Client: The target is the HicA toxin of a bacterial toxin-antitoxin system.

Target sequence: MRRKYKKTLELIFSRPVSGNVNWSDVVSLLKALGAEVDESRKGSRVGILLNGNVIIQHKPHPSPNMDKGAVESLRNFLIYCGVGL

Starting binder: MKSTRRELRRVILEAFGATNEEEYLAALESGNLSQDQKDKIQFIVEVPLKKKVDSHEEAIEFIKTFSSLDELVAYGMKQQ

Here is the predicted structure of the unmutated complex.
């Protein structure tokens, strides 16, 4: 895994929950993990399929960074998909 | 990345808030679905099932053309 993806993954898993998780970095990481990411939906809704699991996430706006609740939800999703550090 | 039959079945059940086929069929017939469920259902139909739809209502109508959860899952497996 490229160093930049590993840094993004480490940030998603940080304790306490980080407010500095950049959305475009998350999308890049998810695609590198083999996810299908669908940003074509109306509004901020983004569909993510990874390892046979689906979650709907909200693209942050106007901030480029995910709010902490969304990071927590993403981390739990990644754990459920068998992705960890 | 391809889903297993078991994974695809689980994803569909979870989207309907169901733990088994009886609950899935009940949810499908009632149409009492949250916005999150509607988004997941449309996503599942469009992406893993590869059926283009313009709304969650069309996604539901497509799902209803299958007589069982097993037939829907079998269809989805063939799209991979």
């Amino acid at each position: 895994m490229r160093r930049k993806y590993k840094k993004t993954l480490e940030l998603i898993f940080s304790r306490p929950v980080s407010g500095n998780v950049n959305w475009s970095d998350v999308v890049s990481l998810l695609k590198a993990l083999g996810a299908e990411v669908d940003e074509s939906r109306k509004g901020s809704r983004v569909g993510i399929l990874l390892n046979g699991n689906v979650i709907i996430q909200h693209k942050p706006h106007p901030s480029p960074n995910m709010d902490k609740g969304a990071v927590e939800s993403l981390r739990n999703f990644l754990i459920y998909c068998g992705v960890g550090l | 990345m391809k889903s297993t039959r078991r994974e695809l079945r689980r994803v569909i059940l979870e989207a309907f808030g169901a733990t088994n086929e009886e609950e899935y069929l009940a949810a499908l017939e009632s149409g009492n679905l949250s916005q999150d469920q509607k988004d997941k259902i449309q996503f599942i139909v469009e992406v893993p099932l590869k059926k283009k739809v313009d709304s969650h209502e069309e996604a539901i109508e497509f799902i209803k053309t299958f007589s069982s959860l097993d037939e829907l899952v079998a269809y989805g497996m063939k799209q991979q």

Consultant: Every structure and outcome here reflects a computed view of the interface, with no laboratory measurement behind it.

Client: The first step is F43V. How does it fare?

Consultant: It is predicted to be harmful. Valine replaces a large aromatic ring in the binder's third helix with a short, branched side chain. Neither version is placed reliably on the target, so no particular contact can be blamed.

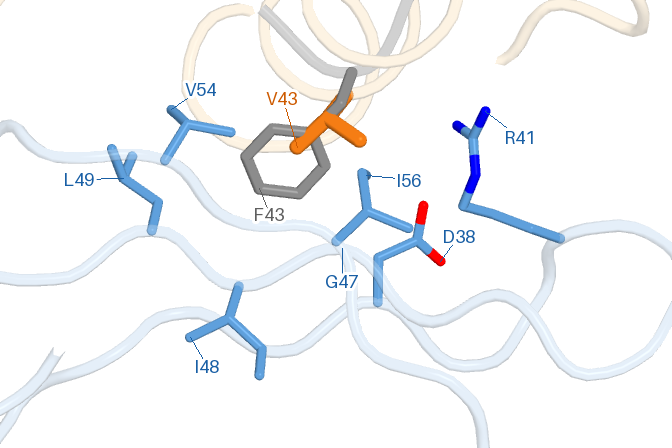
F43V, with the old side chain in gray, the new one in orange, and target residues including Leu49, Val54 and Ile56 in blue. Dashes in these pictures mark polar contacts in a single prediction; the text counts only contacts that most of the models share.

Client: What about F43Y at the same position?

Consultant: The predicted effect is negative. Tyrosine keeps the ring and adds only a hydroxyl, but the binding geometry remains too uncertain to show why that matters.

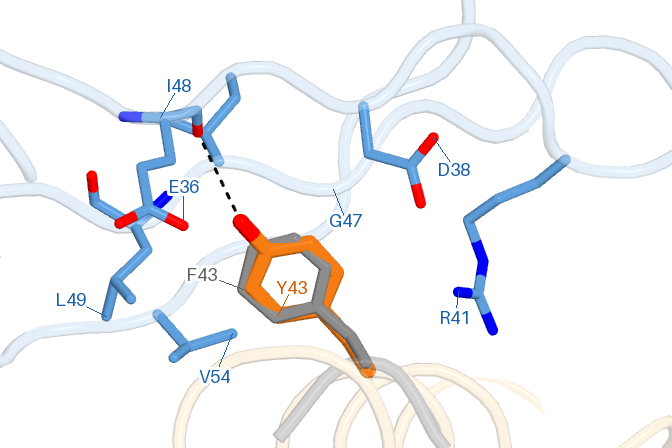
F43Y, shown with target residues including Glu36, Asp38 and Leu49.

Client: And E7N, in the binder's first helix?

Consultant: That is predicted to be deleterious. Asparagine shortens the side chain and removes a negative charge. With no dependable placement before or after, the cause stays open.

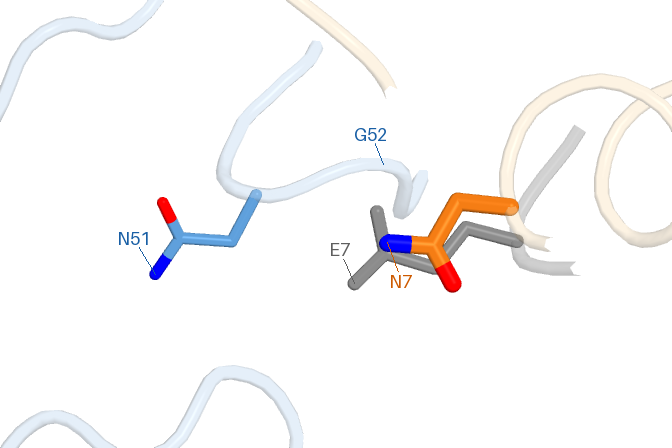
E7N, with target Asn51 and Gly52.

Client: What does Q42Y do in the third helix?

Consultant: It is predicted to be harmful. A flexible amide gives way to a bulky aromatic group, and the binder still lacks a settled position from which to read contacts.

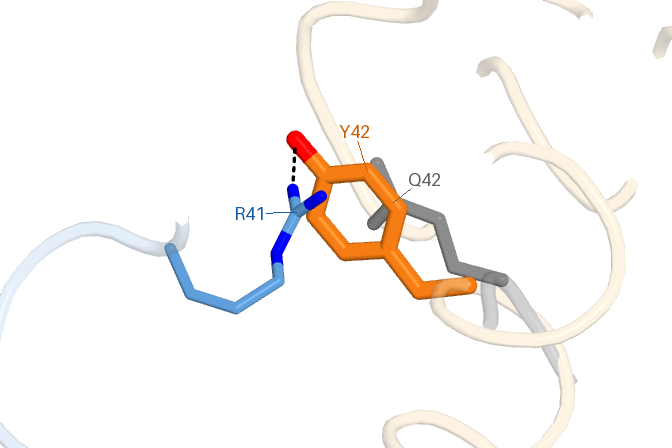
Q42Y, with target Arg41.

Client: How about F43G?

Consultant: The predicted effect is negative. Glycine removes the side chain and generally makes helices less stable. The geometry is unresolved, but valine, tyrosine and glycine all trail the binder's Phe43, which suggests a preference for phenylalanine itself.

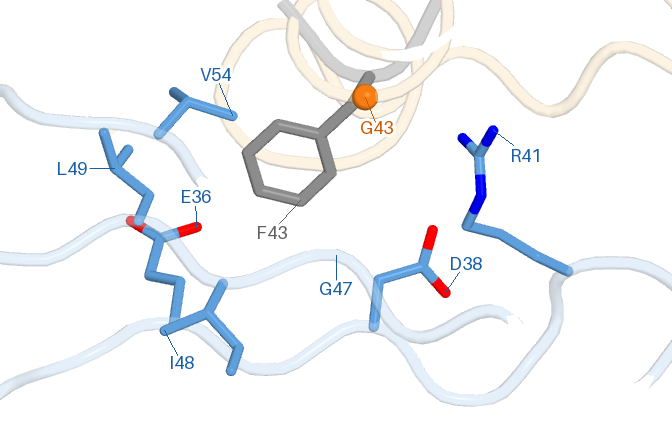
F43G, with target residues including Gly47, Ile48 and Leu49.

Client: What happens with M1S, in the binder's opening loop?

Consultant: It is predicted to be neutral. Trading hydrophobic methionine for small, polar serine leaves the docking uncertain, and the starting design remains the incumbent.

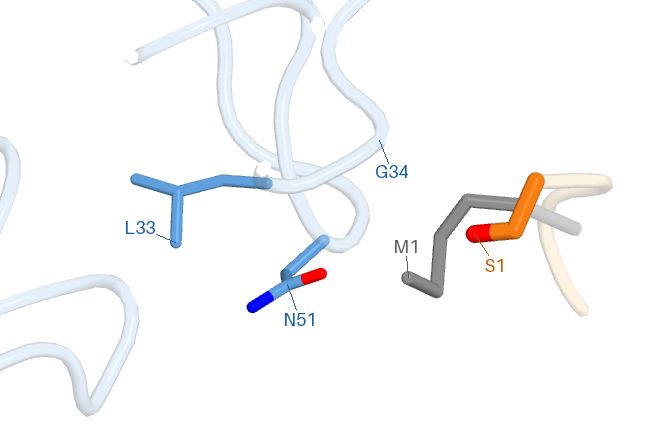
M1S, with target Leu33, Gly34 and Asn51.

Client: And D36W, in the third helix?

Consultant: This substitution is predicted to be deleterious. A small acid becomes the largest aromatic residue, but neither model is trustworthy enough to supply a structural explanation.

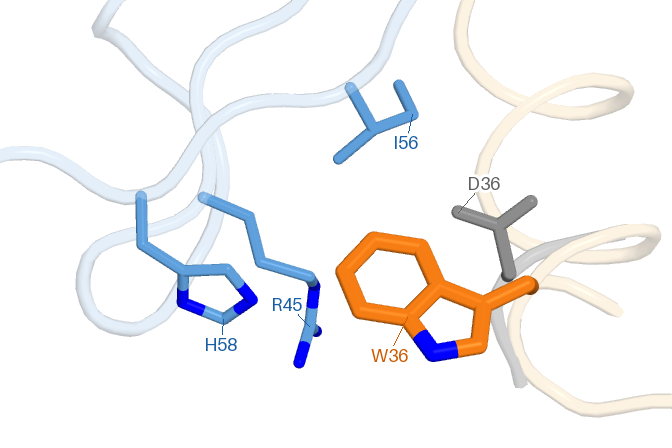
D36W, with target Arg45, Ile56 and His58.

Client: What about Q79N, in the fifth helix?

Consultant: It is predicted to be harmless, with no gain, so it is not kept. The shorter amide makes no consistent contact with the target, which may be why the change matters little.

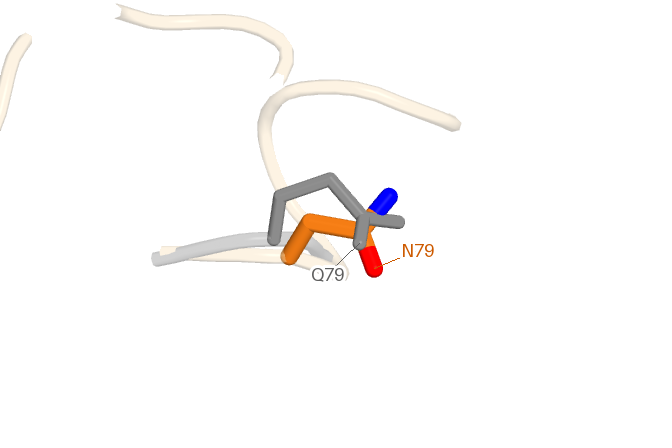
Q79N, with the old binder laid onto the new pose and no target residue close enough to draw.

Client: How does D36Y fare?

Consultant: The modelled interface improves, and this variant becomes the incumbent. The binder's Asp36 has no reliably defined contacts, whereas Tyr36 lies against target Ile56 and hydrogen-bonds to its backbone. Tyrosine plausibly suits this strand by combining a packing surface with a polar group. Since tryptophan scores as a setback here, an aromatic ring alone seems insufficient.

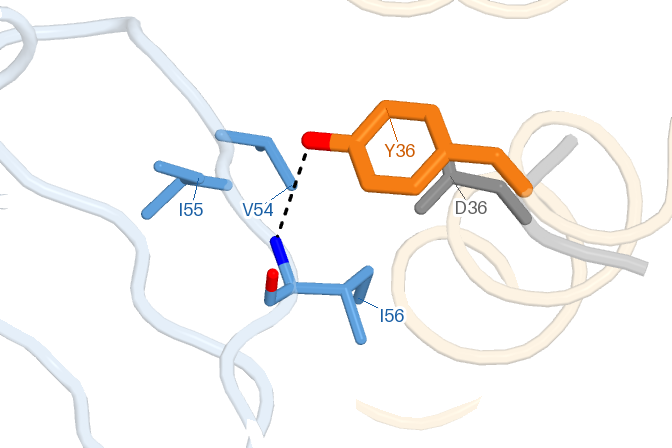
D36Y, with target Val54, Ile55 and Ile56.

Client: With Tyr36 in place, what does R10T do?

Consultant: It is predicted to destabilize the complex. Arg10, in the binder's first helix, hydrogen-bonds to the backbone of Gly52 in a target loop. With threonine, the whole placement becomes uncertain again, perhaps because the short side chain cannot reach that anchor.

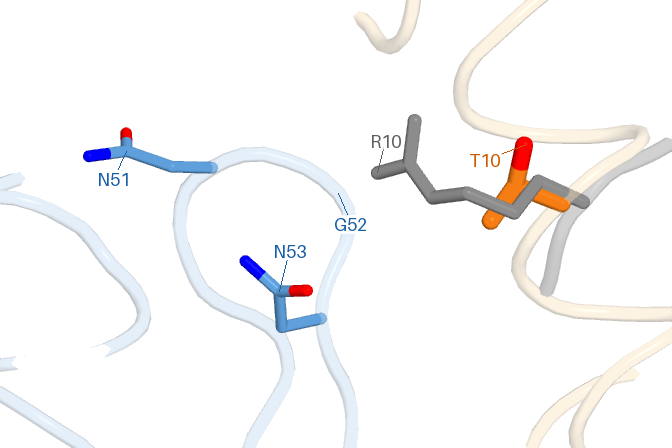
R10T, with target Asn51, Gly52 and Asn53.

Client: Next is S3L, in the opening loop.

Consultant: It is predicted to be strongly beneficial and is carried forward alongside D36Y. The binder's Ser3 only grazes target Leu49, while Leu3 packs against it. The likely gain comes from covering a hydrophobic side chain on a target strand with another, shielding both from water.

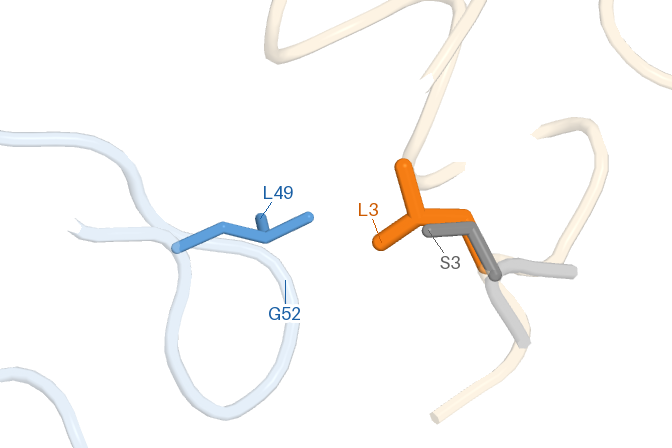
S3L, with target Leu49 and Gly52.

Client: What about V11S, in the first helix?

Consultant: The modelled interface deteriorates. The binder's Val11 rests on target Val54, but Ser11 merely brushes target Gly52. Elsewhere, binder Phe43 and Ile44 gain contacts with target Arg41 and Val54 respectively, while binder Asp39 loses its packing against target Arg45. The rearrangement apparently cannot replace valine's nonpolar contact.

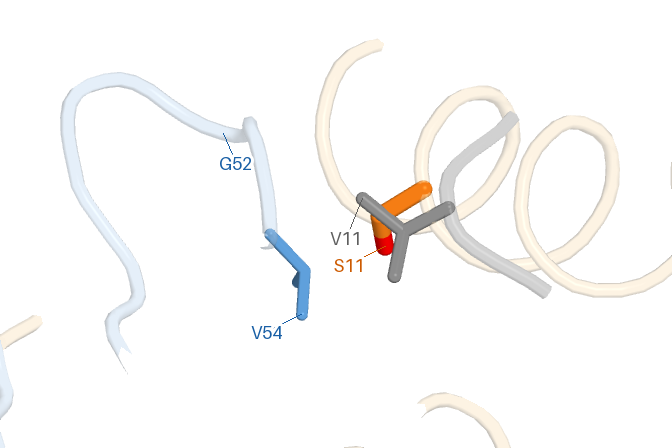
V11S, with target Gly52 and Val54.

Client: And L3F?

Consultant: The predicted effect is negative. Phenylalanine still meets target Leu49 and also reaches Gly52. Binder Met1 gains contact with target Asn51, and binder Phe43 with target Arg41, but binder Lys40 no longer packs against target Ile56. The larger ring may shift how the binder sits, so added contacts need not mean a better fit.

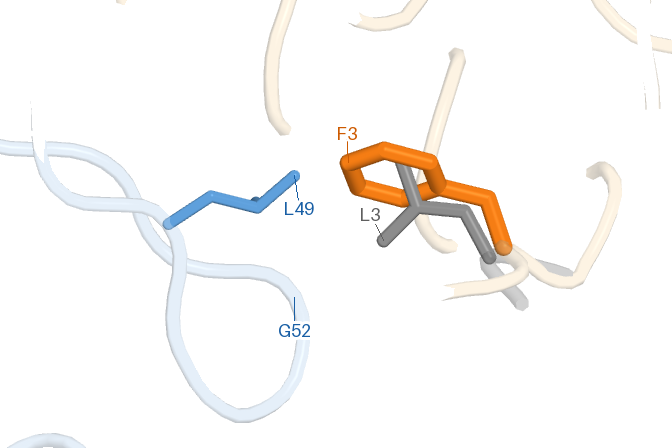
L3F, with target Leu49 and Gly52.

Client: What does L3R do there?

Consultant: It is predicted to be severely harmful. Arginine retains contact with target Leu49 and forms a salt bridge to target Glu36, while binder Gln42 gains contact with target Arg41. However, binder Val11 moves from target Val54 to Gly52, and binder Lys40 loses its hydrogen bond to the Val54 backbone. Those losses, and a charge beside a hydrophobic patch, probably outweigh the salt bridge. Leu3 stays.

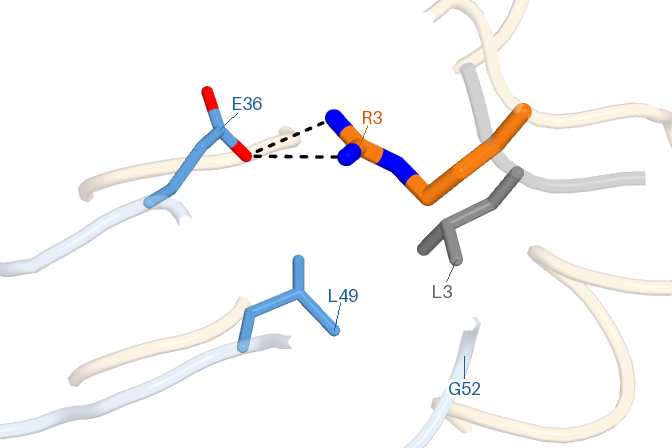
L3R, with target Glu36, Leu49 and Gly52.

Client: How does Q35Y fare, in the third helix?

Consultant: It is predicted to be deleterious. The binder's Gln35 hardly reaches target Arg45, whereas Tyr35 hydrogen-bonds to it. Binder Asp39 also gains a backbone hydrogen bond to target Arg41. These contacts look favorable and do not explain the outcome.

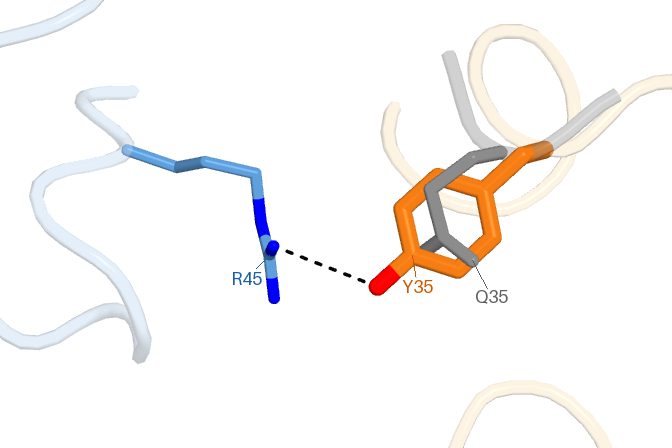
Q35Y, with target Arg45.

Client: What happens when F43Y is made on the present incumbent?

Consultant: The modelled interface deteriorates sharply. The binder's Phe43 lies across target Asp38, Gly47, Ile48, Leu49, Val54 and Ile56. Tyrosine keeps most of that and hydrogen-bonds to the backbones of target Glu36 and Leu49, but loses Ile56. Accommodating the hydroxyl may displace the ring, or cost more in lost hydration than the new bonds repay.

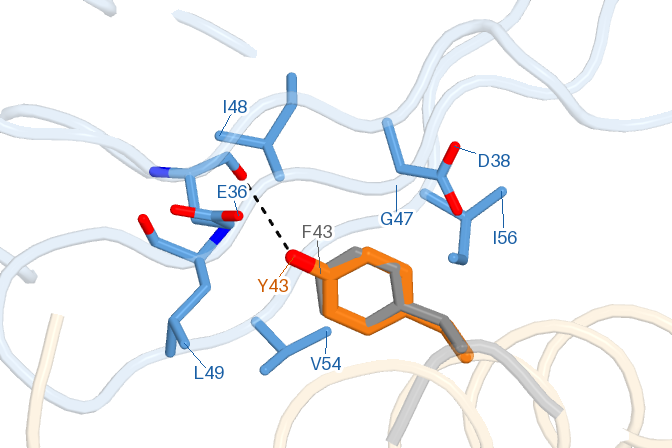
F43Y, with target residues including Glu36, Leu49 and Ile56.

Client: And Y36I?

Consultant: It is predicted to destabilize the complex. Isoleucine only skims target Ile56, without tyrosine's packing or hydrogen bond. Binder Lys40 also loses its bond to the backbone of target Val54, although the backbone of binder Met1 gains one to target Glu36. Hydrophobic character alone seems inadequate at this position.

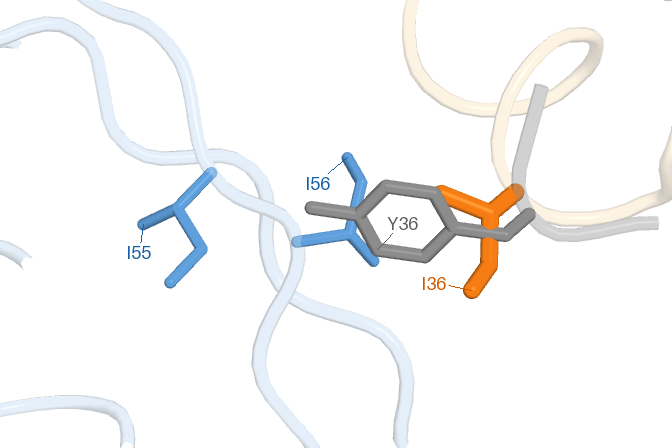
Y36I, with target Ile55 and Ile56.

Client: What about Y36S?

Consultant: That is predicted to be harmful, so Tyr36 stays. Serine makes no lasting target contact, and binder Lys40 loses both its hydrogen bond and its packing with target Val54. The bond from binder Met1 to target Glu36 appears again. A hydroxyl presumably needs tyrosine's reach and ring to be useful here.

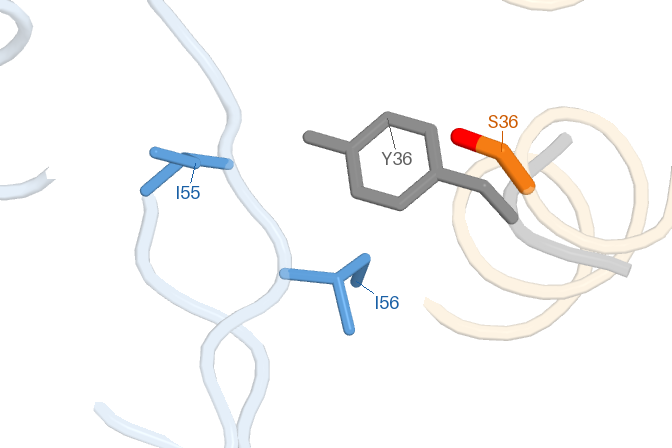
Y36S, with target Ile55 and Ile56.

Client: How does E46R fare, in the third helix?

Consultant: It is predicted to stabilize the complex and is kept. The binder's Glu46 puts a negative charge close to target Asp38. Arg46 instead forms a salt bridge with that aspartate and hydrogen-bonds to target Ser40, while the backbone of binder Met1 gains a bond to target Glu36. Turning repulsion into attraction is the likely reason.

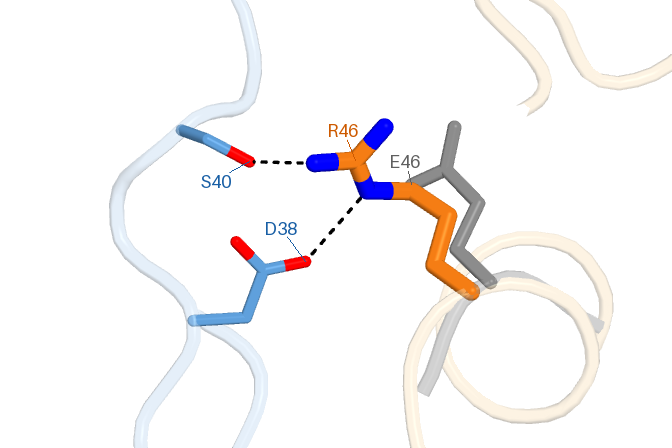
E46R, with target Asp38 and Ser40.

Client: Which design is best overall?

Consultant: The one carrying S3L/D36Y/E46R. Its modelled interface is far better than the starting design's and is predicted with confidence.

Its sequence is: MKLTRRELRRVILEAFGATNEEEYLAALESGNLSQYQKDKIQFIVRVPLKKKVDSHEEAIEFIKTFSSLDELVAYGMKQQ

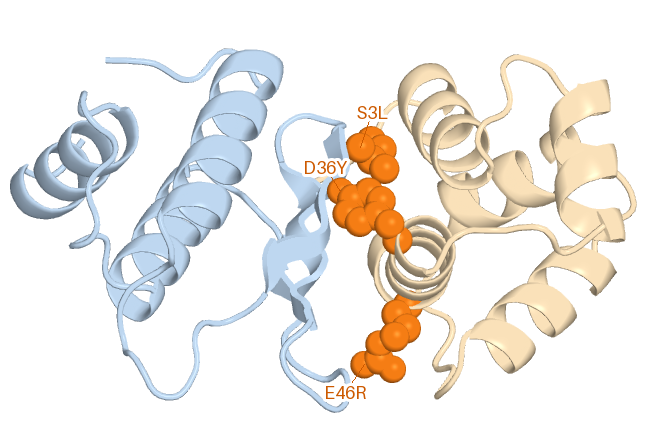
The whole final complex, with the target in pale blue, the binder in pale orange and side chains that differ from the start as orange spheres.

Client: So what does this target want from a binder?

Consultant: The predictions favor well-fitted nonpolar cover for the target's strand residues Leu49, Val54 and Ile56. The binder's Phe43 is central, and smaller residues and tyrosine all do worse there. Binder Leu3 covers target Leu49 and is preferred to serine, phenylalanine or arginine, while binder Val11 covers target Val54. At binder position 36, tyrosine offers both packing and a hydrogen bond to the backbone of target Ile56, and it outperforms aspartate, tryptophan, isoleucine and serine.

Around that core, the models favor long polar side chains and complementary charges. Binder Arg10 reaches the backbone of target Gly52, and binder Arg46 pairs with target Asp38. Binder Asp39 forms salt bridges with target Arg41 and Arg45, and binder Lys40 and Val47 add packing, though no substitution tests those three. Binder Met1 and Gln42 also touch the target.

The predictions argue against placing an acid beside target Asp38, shortening the anchoring side chains, or adding polarity or bulk at the hydrophobic contacts. They also suggest that a new hydrogen bond or salt bridge is a poor trade when it disturbs the packing on target Val54 or Ile56.